Target, a bacterial HD domain-containing protein: MNKELINYIENSIIPKYSEFDKGHGIDHVRSVIDESLKLAVNCNVNLDYAYVIAAYHDLGLCEGRELHHIVSGKILEADKHLQQWFSGDAIKLMKEAVEDHRASAKNSPRSIYGKIIAEADRDIIPLKIIRRTIQYSIANSPSNDKEHHWANLLNHMAEKYAEGGYMKLWFENSKNAERLRELRKIISDKAQLRDIFEEFYDNENC

Starting design, a 69-residue minibinder: MEFSEEELEEIEEALEKGVKDRKKFIKFLKKNPDEEEPQWFKDMKKAKKTLRILKYLLRRVQEELFKRQ

Predicted complex (target, then binder):
């Protein structure tokens, strides 16, 4: 990757994330950069594009949350320093990828770079998924029968997340692909899943 | 109006705190009854209504977070 580009991004762009609340903004963006580059290497794509897209993807949070992906894209497009290293067509491509990183689950990103950043920024968390599924079952089923909610959990896990389920990722080697495999291990161990269900079910009724 | 996942999680946390606070206040009122004081009944009625509304809003936020998984 271009050393002058890296120096600019590391010194002028990445530090902007420290201005976001909680002090973990830099840790998040570095994690997304690392995952983006890991995915990009396996795709035979331009690593400088993947790096810039990841570095800029959340800068729009400085102007609030609602359209942060659009604002992030505008920040990238307006940054004239990037024109030292990238054509107008490359700038447009990277802007579109940044805009697409928060597209709804039903909209596919316009480019491979958009798929990379969207998957690198996504967060599959096995225990959170299980907890949310139990919460949803309790809220939307009138039964007070614990076994009814256990059956709902099993059915949802089988339909969406288990092997052959409809959850789709764009990359088999991503961090999220690894976490999905972890969830599948939990799902296949019914004794372990039952213990997790008991704890979350009891907490939800507390 | 559409909230981001992050905003929904912040709203969830605020609602969870509100639900806990109202449950605590209702417990306090039950432990300190003043059934001859009209204000005690008014406070109990309002606290129960607020708790009901907060629980409903929390459920809606959690359902949206579930759907986005």
């Amino acid at each position: 990757m271009n050393k002058e580009l890296i120096n600019y991004i590391e010194n002028s762009i990445i530090p902007k994330y420290s201005e976001f609340d909680k002090g973990h903004g830099i840790d998040h963006v570095r994690s997304v950069i690392d995952e983006s580059l890991k995915l990009a290497v396996n795709c035979n794509v331009n690593l400088d594009y993947a790096y810039v897209i990841a570095a800029y993807h959340d800068l729009g949070l400085c102007e609030g949350r609602e359209l942060h992906h659009i604002v992030s894209g505008k920040i990238l497009e307006a940054d004239k320093h990037l024109q030292q290293w990238f054509s107008g067509d490359a700038i447009k491509l990277m802007k579109e990828a940044v805009e697409d990183h928060r597209a709804s689950a039903k909209n596919s990103p316009r480019s491979i770079y958009g798929k990379i950043i969207a998957e690198a920024d996504r967060d599959i968390i096995p225990l959170k998924i299980i907890r949310r599924t139990i919460q949803y079952s309790i809220a939307n089923s009138p039964s007070n029968d614990k076994e009814h909610h256990w059956a709902n959990l099993l059915n949802h896990m089988a339909e969406k997340y288990a092997e052959g389920g409809y959850m789709k990722l764009w990359f088999e080697n991503s961090k999220n692909a690894e976490r999905l495999r972890e969830l599948r291990k939990i799902i296949s161990d019914k004794a372990q899943l039952r213990d997790i269900f008991e704890e979350f079910y009891d907490n939800e009724n507390c | 109006m559409e909230f981001s996942e992050e905003e929904l999680e912040e709203i969830e946390e605020a609602l969870e705190k509100g639900v806990k606070d109202r449950k605590k206040f209702i417990k306090f009122l039950k432990k300190n009854p003043d059934e001859e004081e009209p204000q005690w009944f008014k406070d109990m009625k309002k606290a129960k209504k607020t708790l009901r509304i907060l629980k409903y809003l929390l459920r809606r936020v959690q359902e949206e977070l579930f759907k986005r998984q």

The site centered on a target helix running from Lys128 to Asn140, with His156, Lys160, Cys206 and the loop residues Lys22 and Arg65 around it. Glutamates in the binder's first helix formed salt bridges with basic target residues, while its second helix lay against Arg132, Gln135, Tyr136 and Ala139. All structures and binding outcomes described here were computed, and none was measured in an assay.

## Round 1

E6D shortened a first-helix glutamate that had no stable contact with the target. Predicted binding was essentially unchanged, and the starting design was retained. Asp6 formed a hydrogen bond with target His24, but this contact at the margin of the site apparently added little.

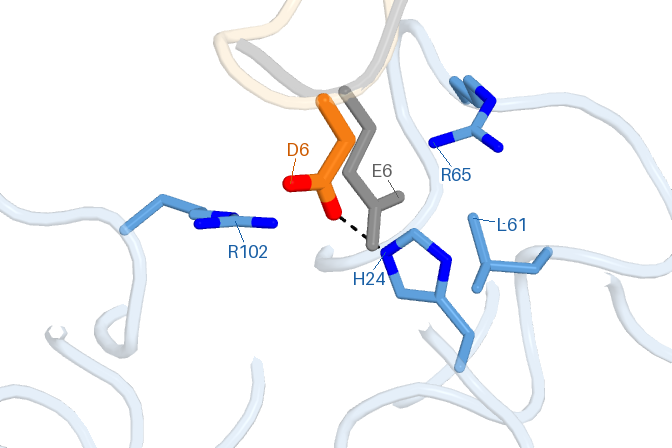
E6D near target His24, Leu61, Arg65 and Arg102, with the old side chain gray, the new one orange and target residues blue. Throughout, dashed lines are the polar contacts of just the one model drawn; the text follows the consensus of the predictions, so the two can differ.

## Round 2

E63D shortened a second-helix residue that lay against target Tyr136 and hydrogen-bonded to Asn140. The calculation had no real preference, so Glu63 stayed. Aspartate preserved the charge and both contacts, which probably explains the tie.

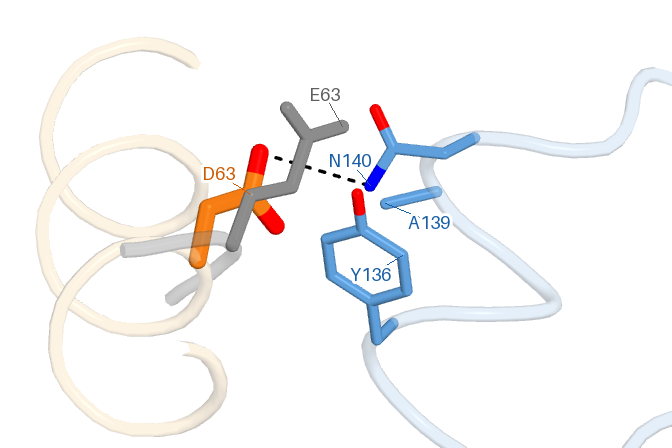
E63D beside target Tyr136, Ala139 and Asn140.

## Round 3

E2W replaced an N-terminal loop residue that grazed target Arg65, and Q62W a second-helix residue resting on Gln135. By the model, this variant was more likely to bind, and it became the best design so far.

Trp2 hydrogen-bonded to target Glu66, while Trp62 spanned Gln135 and Glu204. Binder Glu9 gained a salt bridge with target Arg132, although binder Phe66 lost contact with that arginine. The broad indole rings may have buried more surface, but their contributions could not be separated.

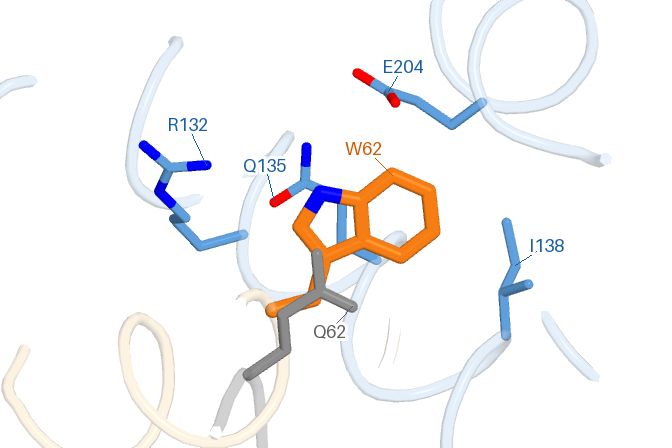
Q62W among target Arg132, Gln135, Ile138 and Glu204.

## Round 4

W2E, E5I, W62E and E63R were combined. Trp2 had contacted target Glu66, Glu5 had brushed Lys128, Trp62 had covered Gln135 and Glu204, and Glu63 had met Tyr136, Ala139 and Asn140. The calculation strongly disfavored the set, which was discarded. No reliable complex emerged. Exchanging an indole for a carboxylate near target Glu204 was one plausible cause, though not an isolated one.

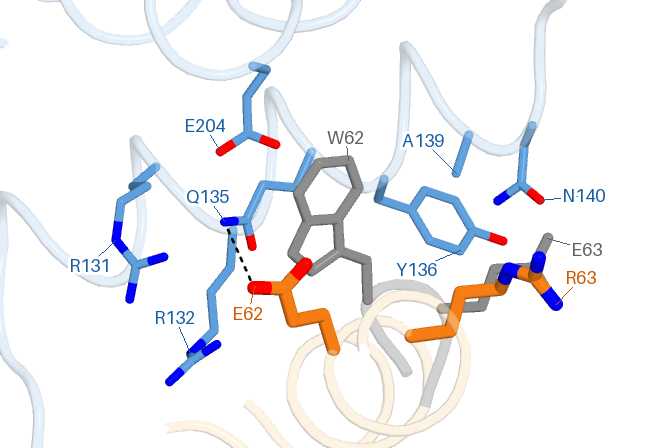
W62E and E63R with target Arg131, Arg132, Gln135, Tyr136, Ala139, Asn140 and Glu204.

## Round 5

E7F changed a glutamate near target Asp21, while L65Q, F66V and Q69T altered the binder's C-terminal end. There, Leu65 had touched target Arg132, Phe66 had nestled against Thr133, Tyr136 and His156, and Gln69 had reached Ile129, Arg132 and Lys160. The variant was far less likely to bind, by the model, and was dropped. It could not be placed with confidence, perhaps because smaller or more polar side chains no longer filled this patch.

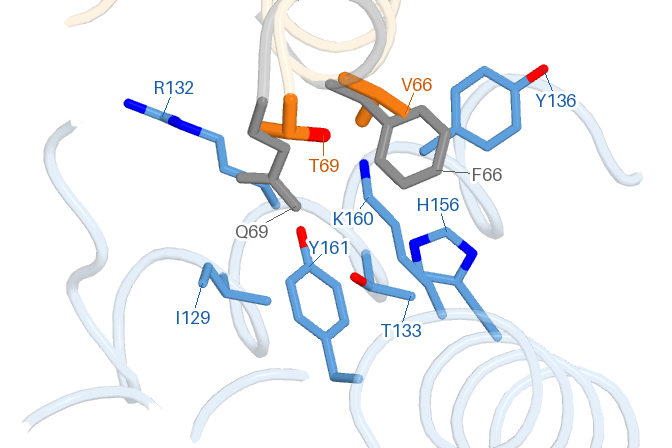
Q69T and F66V, overlaid on the earlier pose, with target Ile129, Arg132, Thr133, Tyr136, His156, Lys160 and Tyr161.

## Round 6

E9Q neutralized a glutamate bridging target Lys128 and Arg132, and E63D shortened the residue facing Tyr136, Ala139 and Asn140. The pair was heavily disfavored by the calculation and was not kept. No dependable binding mode was found. Because E63D had been tolerated in the starting design, suspicion fell on the loss of Glu9's charge, although the background now differed.

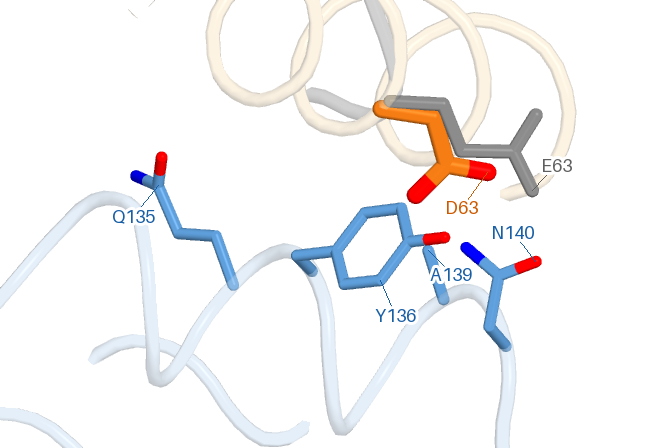
E63D, superposed on the earlier pose, with target Gln135, Tyr136, Ala139 and Asn140.

## Round 7

E6Y replaced a glutamate that now lay along target Asp21, Lys22 and Gly23, hydrogen-bonding to the loop's backbone. R59T shortened an arginine resting on Ala139. The model rated binding about equally likely, leaving the best design so far in place. Tyr6 met the same loop and Thr59 still reached Ala139. Relief of repulsion from Asp21 may have offset the lost hydrogen bonds.

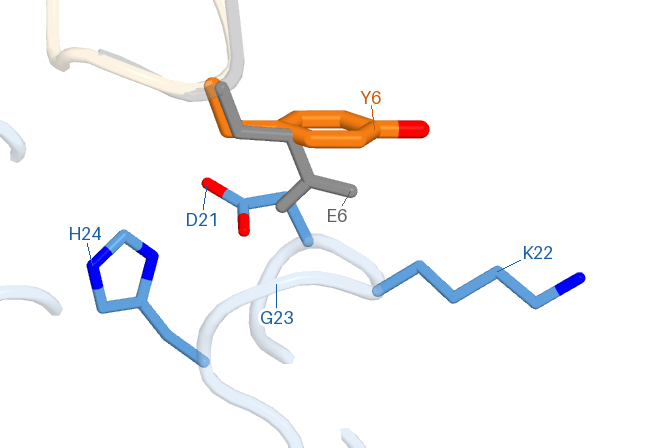
E6Y alongside target Asp21, Lys22, Gly23 and His24.

## Round 8

E12R reversed the charge of a first-helix residue that formed salt bridges with target Arg131 and Arg132 and a hydrogen bond with Gln135. This single substitution made binding far less likely, by the model, and Glu12 was retained. The variant had no trustworthy docked position, most likely because two attractions had become repulsions among three arginines.

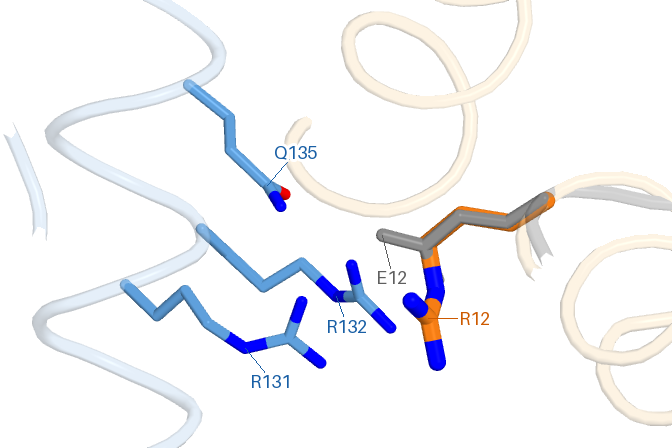
E12R, laid onto the earlier pose, with target Arg131, Arg132 and Gln135.

## Round 9

E63K reversed the charge of the residue contacting target Tyr136 and Ala139 and hydrogen-bonding to Asn140. The calculation favored it, giving a new best design so far. Lys63 kept the same partners, and binder Phe66 regained contact with target Arg132. Lysine's long aliphatic stem may suit these uncharged neighbors, but the contacts did not clearly explain the gain.

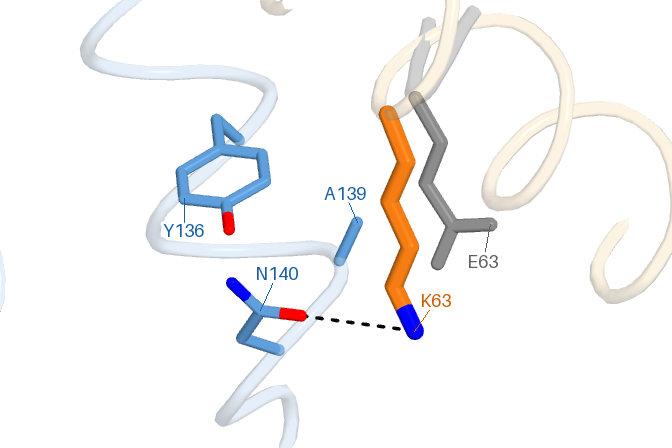
E63K next to target Tyr136, Ala139 and Asn140.

## Round 10

E6I and E7K changed the first helix, where Glu6 touched target Asp21 and Gly23 and Glu7 had no lasting partner. W62M and F66M replaced the rings covering target Gln135, Ala139 and Glu204, and Arg132, Thr133, Tyr136 and His156, respectively. Binding became much less likely in the model, and none was carried forward. The binder's placement was uncertain. Flexible methionines may have substituted poorly for flat rings, though the first-helix changes could also have contributed.

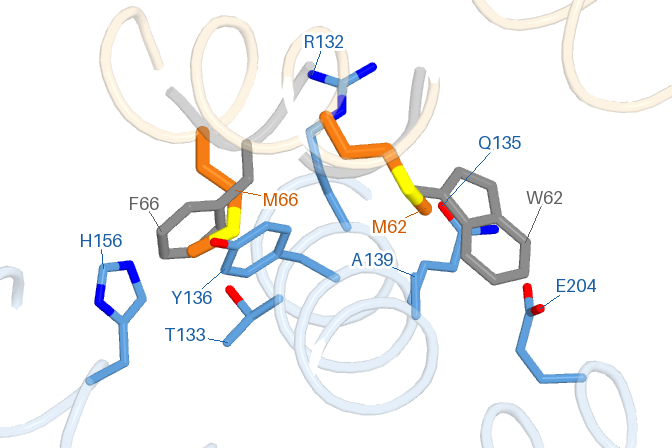
F66M and W62M with target Arg132, Thr133, Gln135, Tyr136, Ala139, His156 and Glu204.

## Round 11

W2E replaced a tryptophan that now only skimmed target Arg65. W62R, K63R and F66R put arginines at three positions that together covered the target helix from Arg132 to Asn140. The variant was disfavored by the calculation and set aside. The binder adopted another pose, in which none of the four residues held a stable contact. Lost aromatic packing and added positive charge near target Arg132 were both plausible causes.

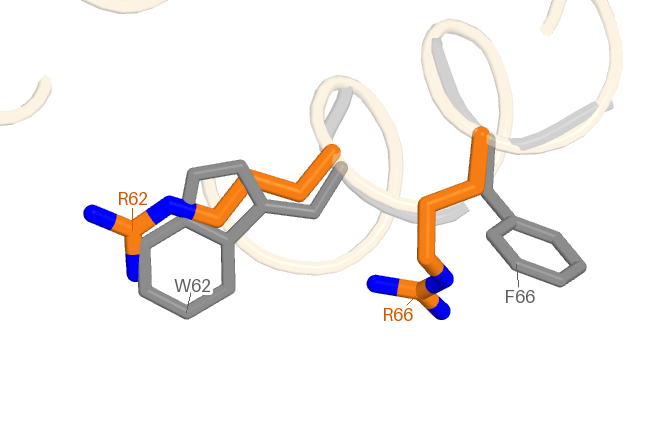
W62R and F66R, with the old binder laid onto the new pose and no target residue close enough to draw.

## Round 12

W2D, K23L, K55R and L57I were introduced together. Trp2 had grazed target Arg65, Lys23 had hydrogen-bonded to the backbone of Cys206, Lys55 had brushed that cysteine, and Leu57 had no regular target contact. The model found this variant more likely to bind, making it the best design so far.

Arg55 now supplied a hydrogen bond to the Cys206 backbone, while binder Leu23 and Val19 lay against that residue. Asp2 made only glancing contacts, and Ile57 no stable ones. A better fit around the target's C-terminus may have been responsible, and Trp2 was evidently dispensable here.

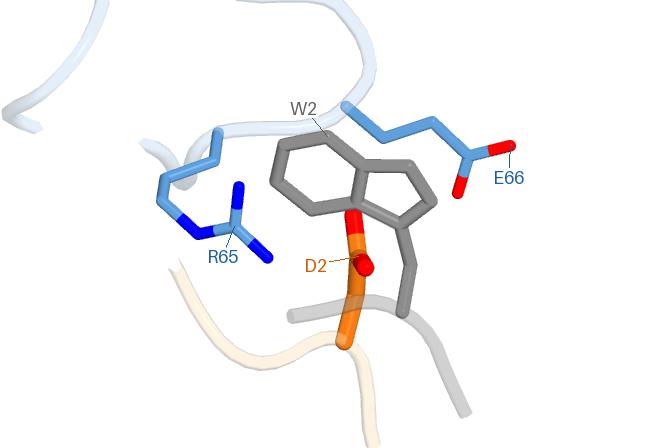
W2D near target Arg65 and Glu66.

## Round 13

W62Y placed a smaller aromatic where tryptophan spanned target Gln135, Ile138, Ala139 and Glu204. Tyrosine was disfavored by the calculation, so Trp62 remained. Tyr62 touched Gln135, Tyr136 and Ala139 but missed Ile138 and Glu204. Binder Glu12 also lost its bridge to Arg131, and Val19 its contact with Cys206. The larger indole probably helped seat the binder across both parts of the site.

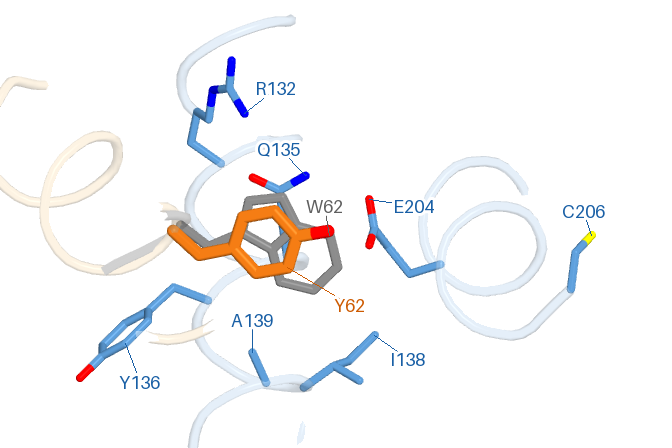
W62Y among target Arg132, Gln135, Tyr136, Ile138, Ala139, Glu204 and Cys206.

## Round 14

R55G removed the side chain bonded to the backbone of target Cys206, and K63R replaced the lysine bonded to Asn140. By the model, the pair was less likely to bind, and it was not adopted. Gly55 had no persistent contact, Arg63 bonded to the Ala139 backbone instead of Asn140, and binder Arg59 lost touch with Pro142. Either substitution could have been responsible, and glycine also tends to destabilize helices.

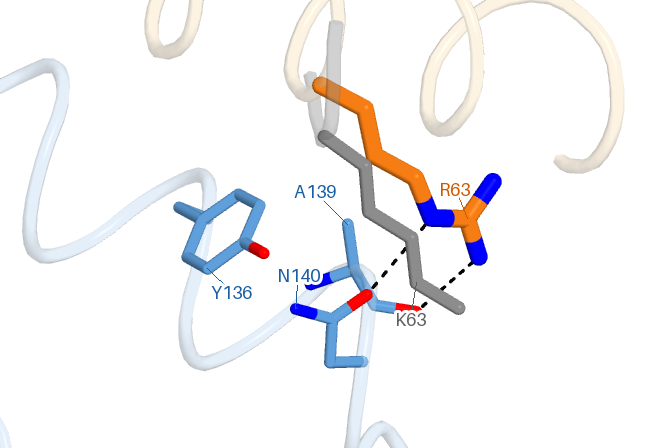
K63R with target Tyr136, Ala139 and Asn140.

## Round 15

S4T, E5T and E6S altered the binder's N-terminal region. Ser4 had skimmed target Asp21 and Arg65, Glu5 had paired with Lys128, and Glu6 had met Lys22 and Gly23. R59Y replaced the arginine lying over Ala139 and Pro142. The calculation strongly disfavored the combination, and it was dropped.

Thr4 hydrogen-bonded to Asp21 and Tyr59 added contact with Ile138, but Thr5 and Ser6 made only faint contacts. Losing the Lys128 salt bridge and two good helix-forming residues may have outweighed the additions.

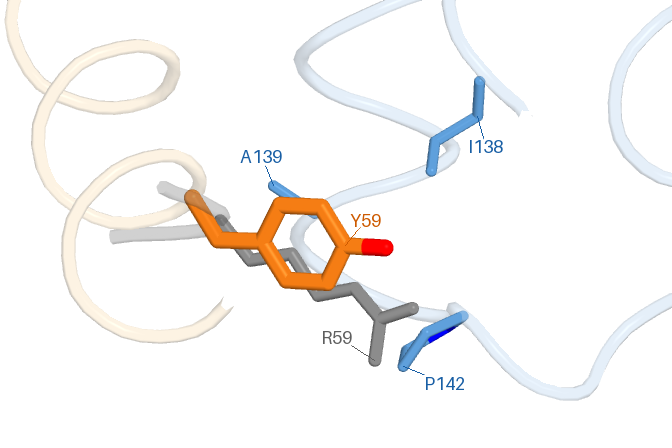
R59Y against target Ile138, Ala139 and Pro142.

## Round 16

R55K, R59E, W62E and K67E changed the second helix. Arg55 had bonded to target Cys206, Arg59 had covered Ala139 and Pro142, Trp62 had reached from Gln135 to Glu204, and Lys67 had no stable partner. The variant was far less likely to bind, by the model, and was not kept. No convincing complex was obtained, possibly because the indole was lost and negative charge was added near target Glu204.

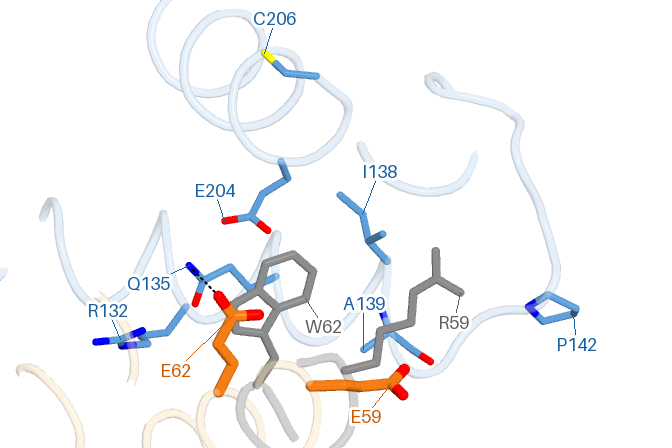
W62E and R59E with target Arg132, Gln135, Ile138, Ala139, Pro142, Glu204 and Cys206.

## Final design

The best design overall came from round 12: MDFSEEELEEIEEALEKGVKDRLKFIKFLKKNPDEEEPQWFKDMKKAKKTLRILRYILRRVWKELFKRQ

It differed from the start by E2D, K23L, K55R, L57I, Q62W and E63K. The calculation strongly favored it over the starting design and predicted its interface with confidence.

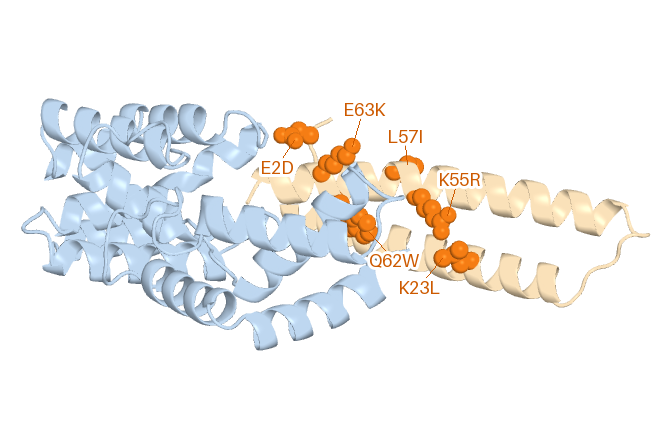
The final complex, with the target pale blue, the binder pale orange and side chains that differ from the start as orange spheres.

The predictions favored a binder with an acidic first helix facing target Lys128, Arg131 and Arg132. Glu12 had the most direct support, while Glu9 and Glu5 were implicated only through combined substitutions. On the second helix, they favored tryptophan over tyrosine at position 62, and lysine over glutamate at position 63, beside target Tyr136 and Asn140. Grouped changes also supported Phe66, flanked by Leu65 and Gln69, in the patch around target Arg132, Tyr136 and His156, and Leu23 with Arg55 at target Cys206. Binder positions 2, 6 and 59 accepted some variation. The changes to avoid, by the model, were a positive charge at position 12, loss of the acids facing the basic patch, and smaller or charged replacements for the rings at positions 62 and 66.